The target is the cyclin-dependent kinases regulatory subunit from Naegleria.

Target sequence: MSEDISKEFNYSDKYYDDQNEYRHVTLPREFGNRVFKHFDGKLLAEEEWRGIGIEMSRGWVHYGYSPSEHHILLFYRKFSGNGVTPRVKQEQQYQKIIEERETL

Starting binder, a nanobody numbered sequentially rather than by an antibody scheme: QVQLQESGGGLVQAGGSLRLSCATSTHSFSISTMAWFRQAPGKEREFVAVLDLIFGTTDYANSVKNRFTISRDNAKNTVYLQMNSLKPEDTAVYYCAASASYRISRRPEDYGNWGQGTQVTVSS

Structure prediction before any mutation:
């Protein structure tokens, strides 16, 4: 039924730098504050954040809590795709469009 | 490397009370749910009570509801089972169990860590 609080977790879209992909997971405020207290503000190992109901593919690392919003957990993962991150690829495609327009 | 140790079992007359304790090692992984199960000779292990350590949600088997209470100490090291109005059918080995998941469950297979058990015997 609708008793499972993990169904209320909000998973952000992924965002990238040159080397990593990132996302954050927003827990309901009261639940997130209790999680923060239960773990004494420490970072969660994979077994631990899976234990509180966060479901993501493997390789994600909890590296922080959002400042002043401890119910928001911050994750990163090394980009494992072939080639460059989507951010770099998107930038390359934009440059190609500009170059094509300049040659005409 | 999580070690669970039950204590507090023994022999008691029907109508009496016992308090079981389940202590964890100080070097344990974080545990988010703790439960009690029991097993009488020749029977399957059955659910007794469960406590979620994040919200404090509890659940009890119908056979023990209103007689047994699961609780924890302030230091988060020990979970208790207070057993009142004991009956001969409560005679069993009592096990504590632990899970990294906050989701409470009545199923033994959902628990990854178990104690060795403590005997409770209720005479008439």
């Amino acid at each position: 039924m609708s008793e499972d609080i993990s169904k209320e977790f909000n998973y952000s879209d992924k965002y990238y730098d040159d080397q990593n992909e990132y996302r954050h997971v927003t827990l309901p405020r009261e639940f997130g504050n209790r999680v923060f207290k239960h773990f004494d503000g420490k970072l969660l190992a994979e077994e631990e954040w899976r234990g509180i109901g966060i479901e993501m593919s493997r390789g994600w690392v909890h590296y922080g809590y959002s400042p002043s919003e401890h119910h928001i957990l911050l994750f990163y993962r090394k980009f494992s795709g072939n080639g460059v991150t989507p951010r770099v690829k998107q930038e390359q495609q934009y440059q190609k469009i500009i170059e094509e327009r300049e040659t005409l | 490397q999580v070690q669970l140790q039950e204590s507090g079992g023994g022999l008691v007359q029907a109508g009496g009370s016992l308090r079981l304790s389940c202590a964890t090692s100080t070097h344990s992984f974080s545990i988010s749910t703790m439960a009690w199960f029991r097993q009488a000779p020749g029977k399957e292990r059955e659910f007794v009570a469960v406590l979620d350590l994040i919200f404090g949600t509890t659940d009890y088997a119908n056979s023990v509801k209103n007689r047994f209470t699961i609780s924890r100490d302030n230091a988060k090291n020990t979970v208790y089972l207070q057993m009142n109005s004991l009956k001969p059918e409560d005679t069993a080995v009592y096990y504590c169990a632990a899970s990294a998941s906050y989701r409470i469950s009545r199923r033994p297979e959902d628990y990854g860590n178990w104690g060795q058990g403590t005997q409770v015997t209720v005479s008439s």

All structures and binding effects described here are computed predictions, not measurements.

## Trial 1: S101G and Y102M

Do S101G and Y102M together leave binding intact?

Result: No, predicted binding falls sharply relative to the starting design, our first reference. In the binder's CDR3, Ser101 only grazes target Gly51. Tyr102 packs against target Ile5, Phe31 and Ile52, hydrogen-bonds to Asp4 and makes a backbone hydrogen bond with Gly51. The variant has no reliable pose, and either substitution could be responsible.

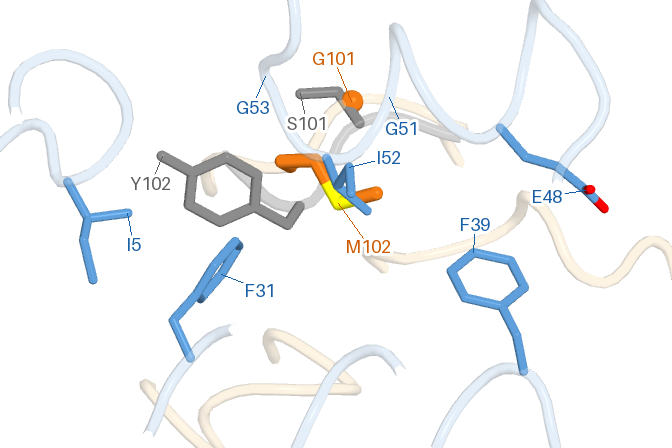
S101G and Y102M overlaid on the reference pose near target Ile5, Phe31 and Ile52, with old side chains gray, new ones orange and target residues blue. Dashes in these pictures mark polar contacts in a single prediction; the discussion ignores those that don't recur across predictions.

## Trial 2: Y102H

Does Y102H weaken the interaction between binder and target?

Result: Yes, the predicted interaction weakens, and its geometry becomes uncertain. Histidine keeps a ring but is smaller and more polar than tyrosine, so it probably suits the greasy patch of target Ile5, Phe31 and Ile52 less well.

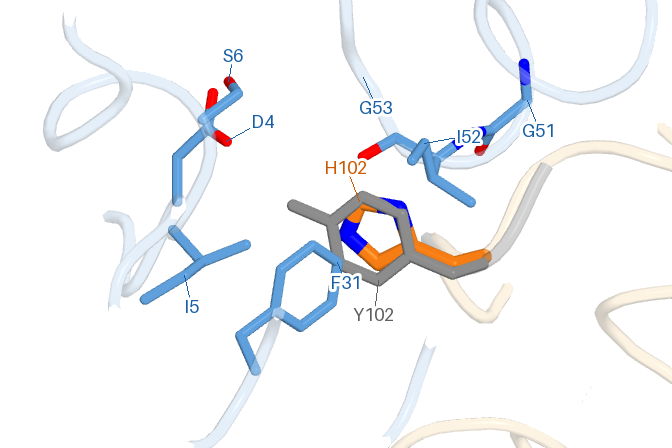
Y102H beside target Asp4, Ile5, Phe31 and Ile52.

## Trial 3: Y102R

Is Y102R tolerated without loss of affinity?

Result: No, predicted affinity drops steeply, with no dependable pose. Arginine could in principle pair with target Asp4, but a flexible, charged chain seems a poor replacement for a ring lying against hydrophobic residues.

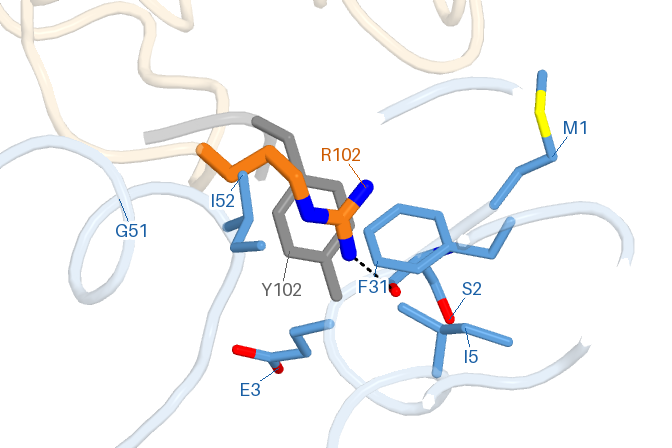
Y102R near target Glu3, Ile5, Phe31 and Ile52.

## Trial 4: S30R

Does S30R leave binding intact?

Result: Yes, and predicted binding improves. In the binder's CDR1, Ser30 packs against target Glu48. Arg30 packs on target His38 and Phe39, forms a salt bridge with Asp40 and hydrogen-bonds to the His38 backbone, while its own backbone bonds to Glu48. Binder Phe29 also settles against target Glu47 and Glu48. Length and positive charge likely both help on this acidic surface. This variant becomes the reference.

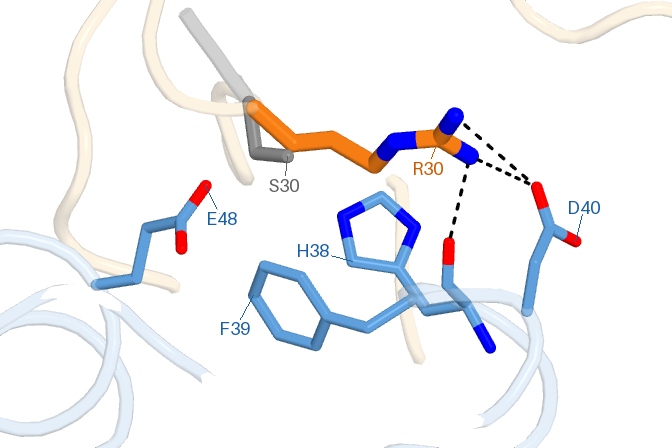
S30R with target His38, Phe39, Asp40 and Glu48.

## Trial 5: S32D and I54A

Do S32D and I54A together weaken the interaction?

Result: Yes, severely, according to the prediction. Binder Ser32 in CDR1 lightly brushes target His38 and Phe39. Ile54 in CDR2 packs against Arg34, Val35 and His38 on a target helix, and its backbone hydrogen-bonds to Arg34. The variant cannot be placed confidently. Lost packing at 54, added charge at 32 or both may be the cause.

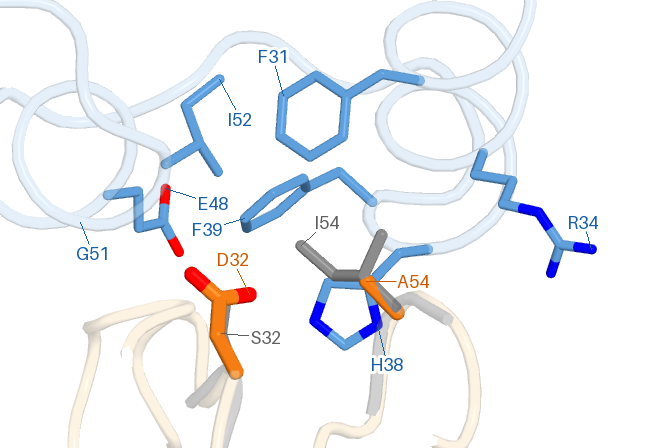
S32D and I54A overlaid on the reference pose near target Arg34, His38 and Phe39.

## Trial 6: F55E

Is F55E tolerated without loss of affinity?

Result: No, much of the predicted affinity is lost, and no clear pose emerges. Binder Phe55 in CDR2 rests on target Phe31 and Arg34. Glutamate's charge could complement Arg34, but this reference apparently depends on the ring's packing.

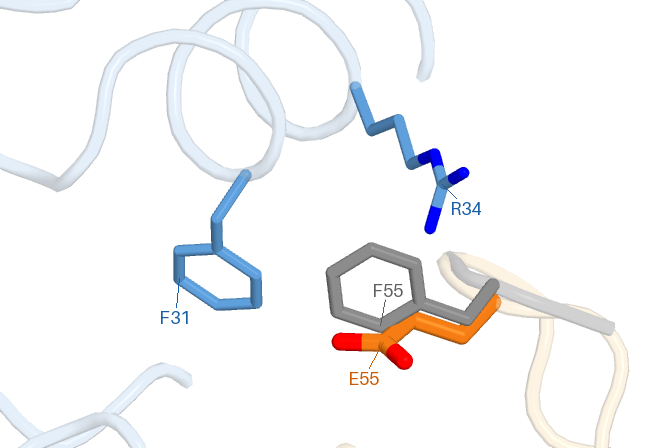
F55E beside target Phe31 and Arg34.

## Trial 7: F29S and R30S

Do F29S and R30S together leave binding intact?

Result: No, they impair predicted binding. Binder Phe29 packs on target Glu47 and Glu48, whereas Ser29 scarcely reaches Glu48. Ser30 packs on target Phe39 and Glu48 and hydrogen-bonds to Glu48 through both side chain and backbone, but lacks arginine's links to His38 and Asp40. Both losses may contribute.

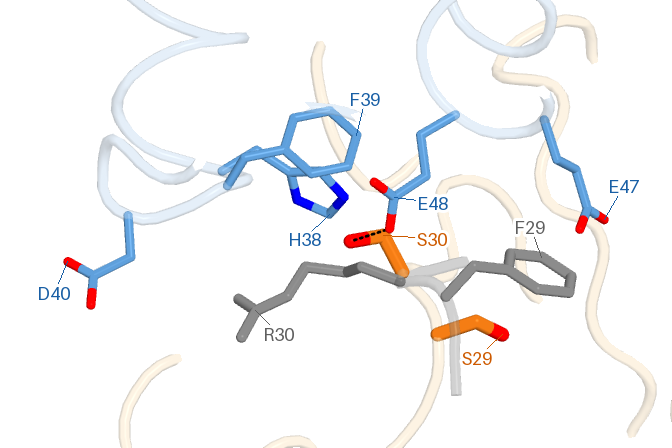
F29S and R30S with target His38, Phe39, Asp40, Glu47 and Glu48.

## Trial 8: F29S

Does F29S alone weaken the interaction?

Result: Yes, the predicted interaction weakens greatly. Binder Ser29 again gives up the packing on target Glu47 and Glu48, and Arg30, though retained, loses its hold on target His38. A bulky residue at 29 may help position its neighbour. The loss exceeds that in trial 7, so arginine's benefit appears to depend on the surrounding loop.

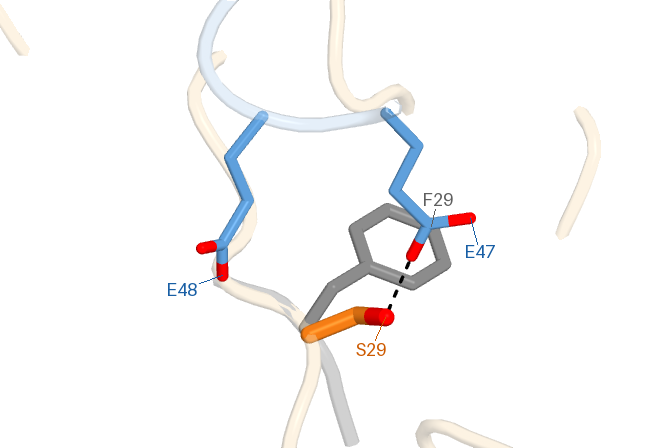
F29S beside target Glu47 and Glu48.

## Trial 9: I54L

Is I54L tolerated without loss of affinity?

Result: No, predicted affinity falls heavily, and the pose is unresolved. Leucine matches isoleucine in size and greasiness but branches farther from the backbone. The fit against target Arg34, Val35 and His38 therefore seems to depend on shape as well as hydrophobicity.

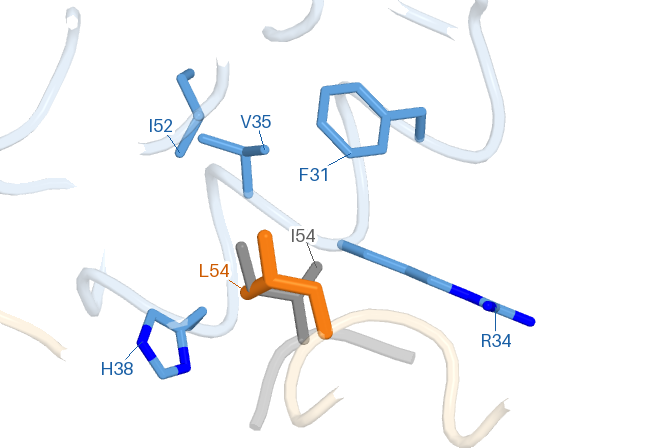
I54L near target Phe31, Arg34, Val35 and His38.

## Trial 10: F29Q and S101R

Do F29Q and S101R together leave binding intact?

Result: No, predicted binding is badly impaired, leaving no trustworthy pose. Glutamine replaces the binder ring lying on target Glu47 and Glu48, while arginine adds bulk and charge where serine skims target Gly51. Their effects cannot be separated.

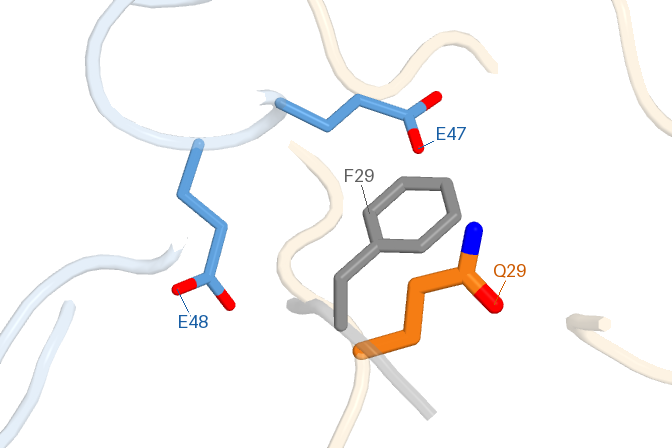
F29Q overlaid on the reference pose beside target Glu47 and Glu48.

## Trial 11: L53F

Does L53F weaken the interaction?

Result: No, the predicted interaction is essentially unaffected. Leucine and phenylalanine at this CDR2 position both pack on target His38, and binder Ile54 picks up a contact with target Phe31. There seems to be room for either hydrophobic side chain. The reference keeps Leu53.

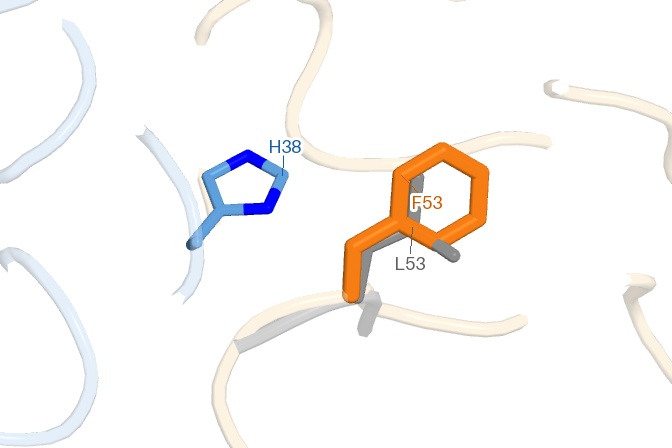
L53F beside target His38.

## Trial 12: I54P and F55Y

Are I54P and F55Y together tolerated without loss of affinity?

Result: No, the predicted loss is large, and the binder's placement is uncertain. Proline constrains the backbone where Ile54 bonds to target Arg34, and tyrosine adds a hydroxyl to the ring facing target Phe31. Trial 9 makes position 54 a suspect, but neither substitution is isolated here.

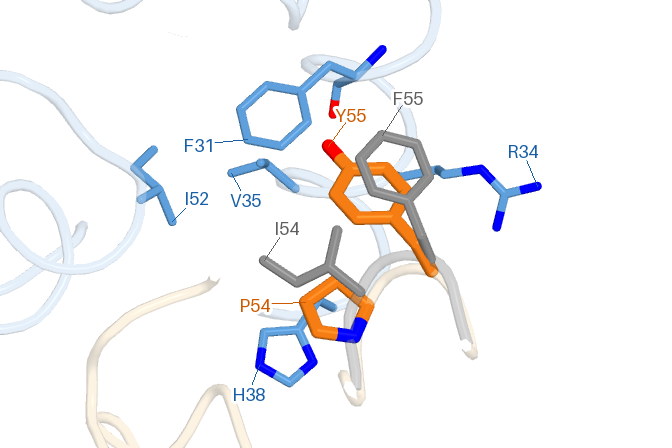
I54P and F55Y overlaid on the reference pose near target Phe31, Arg34, Val35 and His38.

## Trial 13: S32K and I54L

Do S32K and I54L together leave binding intact?

Result: No, predicted binding deteriorates sharply, without a convincing pose. I54L is already damaging alone. A long, charged lysine in place of the serine near target His38 and Phe39 does not rescue it, and its own effect remains unknown.

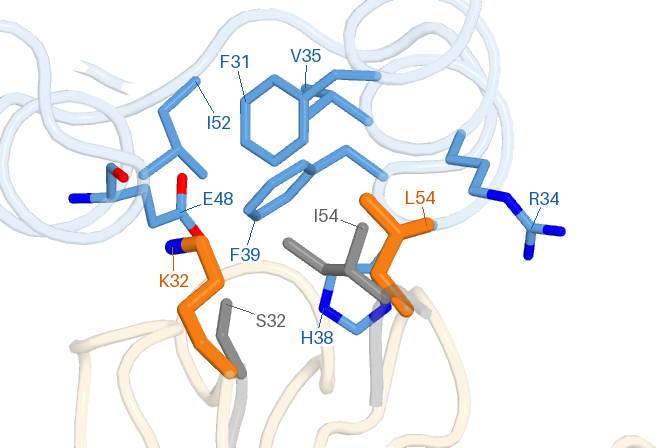
S32K and I54L overlaid on the reference pose near target Arg34, His38 and Phe39.

## Trial 14: I31P

Does I31P weaken the interaction?

Result: No, the predicted interaction tightens. Binder Ile31 and Pro31 both make a backbone hydrogen bond to target His38, so contacts do not explain the gain. Proline may stiffen CDR1 in a useful shape. I31P joins S30R in the reference.

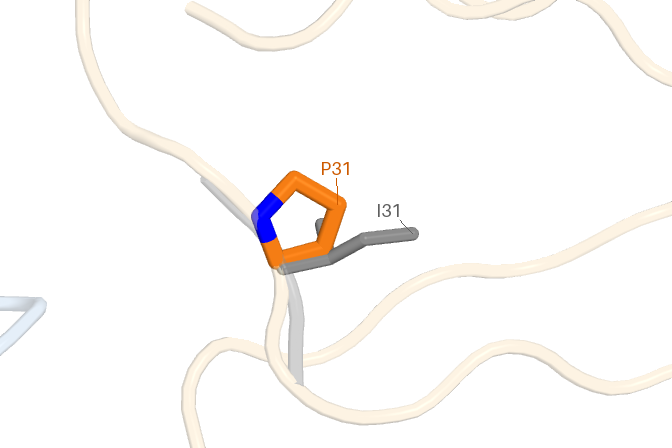
I31P, with no target residue close enough to be drawn.

## Trial 15: S32G

Is S32G tolerated without loss of affinity?

Result: No, predicted affinity declines steeply. Binder Ser32 only just touches target His38, Phe39 and Ile52. Gly32 makes no steady contact, and binder Tyr102 loses its packing on target Phe31. Despite its light contacts, serine may fill a small space or steady the neighbouring loops.

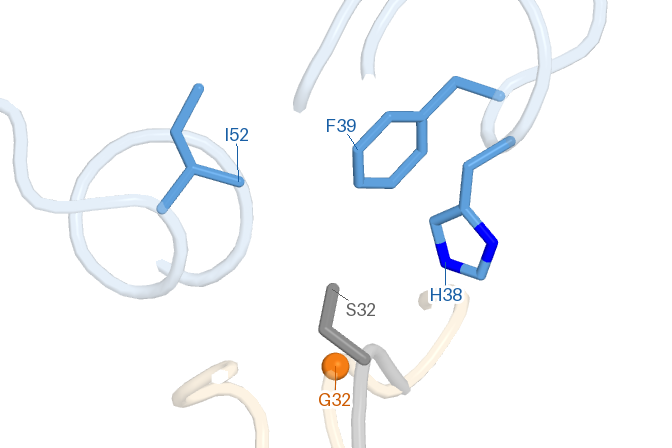
S32G near target His38, Phe39 and Ile52.

## Trial 16: F29I and G56D

Do F29I and G56D together leave binding intact?

Result: Yes, and they improve predicted binding. Binder Ile29 packs on target Glu47 and Glu48 as phenylalanine does, presumably against their nonpolar stems, so a ring is not required. Neither glycine nor aspartate at CDR2 position 56 steadily touches the target. The contacts do not explain the gain, and neither substitution can be credited alone. Both enter the reference.

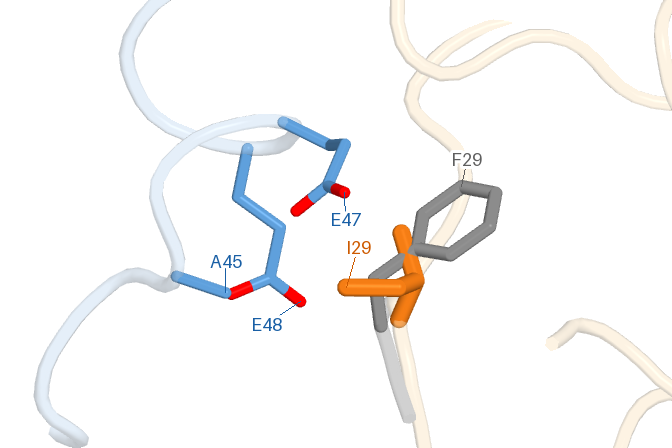
F29I beside target Ala45, Glu47 and Glu48.

## Trial 17: D110S

Does D110S weaken the interaction?

Result: No, the predicted interaction hardly changes. Neither aspartate nor serine at this CDR3 position makes a lasting target contact, which probably explains why removing the charge matters little. The reference keeps Asp110.

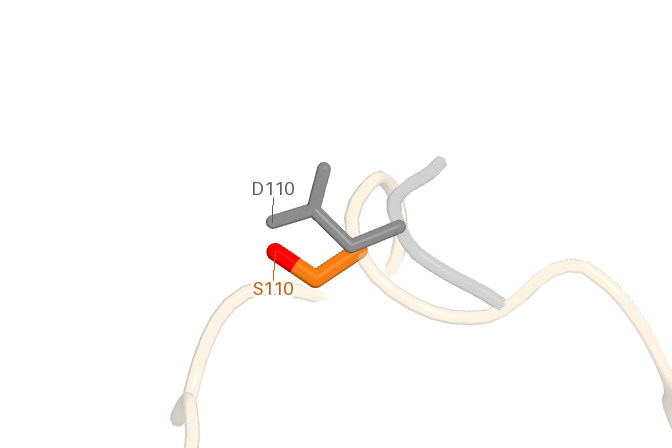
D110S, with no target residue near enough to be shown.

## Trial 18: F55E

Is F55E tolerated in the current reference without loss of affinity?

Result: Yes, predicted affinity is about unchanged. Binder Glu55 still packs on target Phe31 but loses phenylalanine's contact with Arg34, while binder Tyr102 regains a hydrogen bond to target Asp4. Since trial 6, the reference has acquired I31P, F29I and G56D, which may make it less dependent on the ring. A substitution's effect can thus change with its background. The reference keeps Phe55.

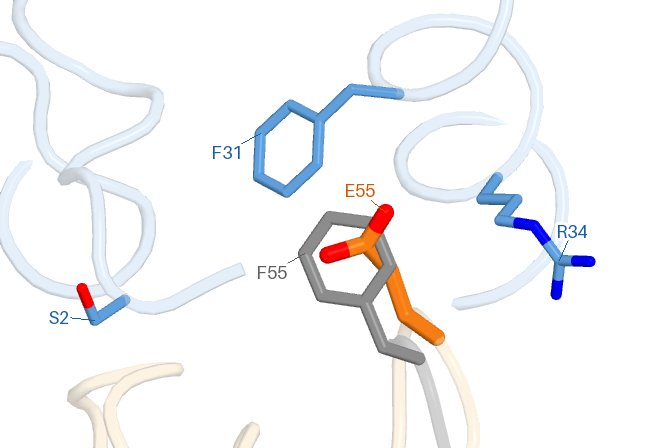
F55E near target Ser2, Phe31 and Arg34.

## Trial 19: S32Y

Does S32Y leave binding intact?

Result: No, predicted binding is far weaker, and the binder adopts a different pose. Whereas Ser32 sits near target His38, Phe39 and Ile52, Tyr32 packs on target Ile5 and hydrogen-bonds to Ser6. The ring is probably too large for the original site, and its new contacts do not compensate.

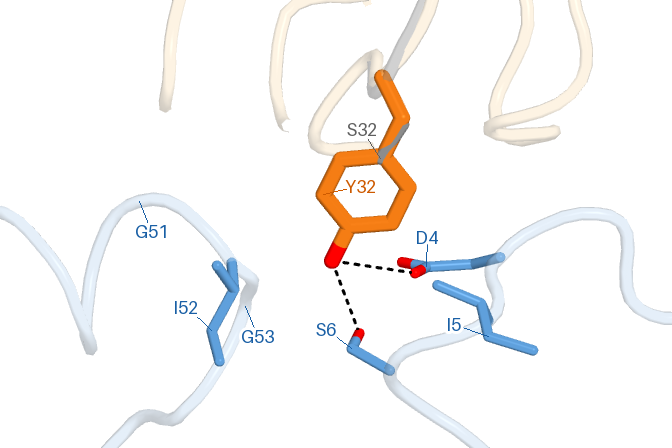
S32Y near target Asp4, Ile5 and Ser6, with the old binder overlaid on the new pose.

## The best design

The best design is the reference from trial 16, carrying F29I, S30R, I31P and G56D. It has a confidently modelled interface and is predicted to bind far better than the starting design.

Final sequence: QVQLQESGGGLVQAGGSLRLSCATSTHSIRPSTMAWFRQAPGKEREFVAVLDLIFDTTDYANSVKNRFTISRDNAKNTVYLQMNSLKPEDTAVYYCAASASYRISRRPEDYGNWGQGTQVTVSS

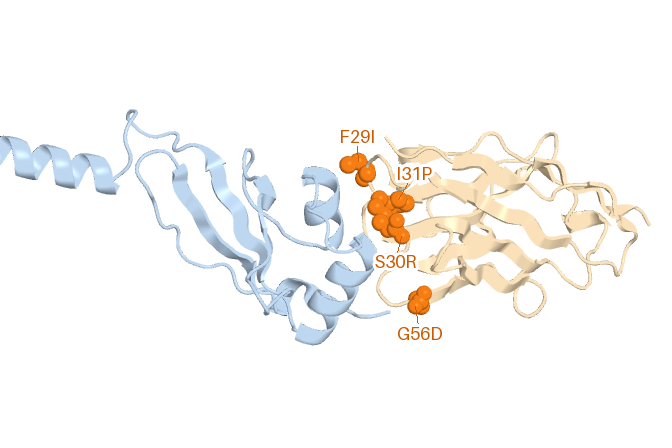
The whole final complex, with the target pale blue, the binder pale orange and side chains that differ from the start shown as orange spheres.

## What this target wants

In CDR1, the predictions favor a substantial hydrophobic residue at 29, isoleucine or phenylalanine, against target Glu47 and Glu48. They favor arginine at 30, reaching target His38 and Phe39, although its salt bridge to Asp40 is absent from the final model. Proline is preferred at 31 and serine at 32.

In CDR2, they favor isoleucine at 54, which in the final design packs on target Phe31 and His38 and bonds to Arg34 through its backbone. Position 53 accepts leucine or phenylalanine against target His38. Phenylalanine at 55 covers target Phe31 and Arg34, with glutamate tolerated only in the later background. Asp56 is supported only in combination with Ile29.

In CDR3, they favor tyrosine at 102, packing on target Ile5 and Ile52 and bonding backbone to backbone with Gly51. Binder Arg103 forms a salt bridge with target Asp4 and a hydrogen bond to Ser6, and binder Ala100 packs on target Glu47, though neither position was varied.

The predictions argue against serine at binder position 29, glycine or tyrosine at 32, histidine or arginine at 102, and even the seemingly conservative leucine at 54.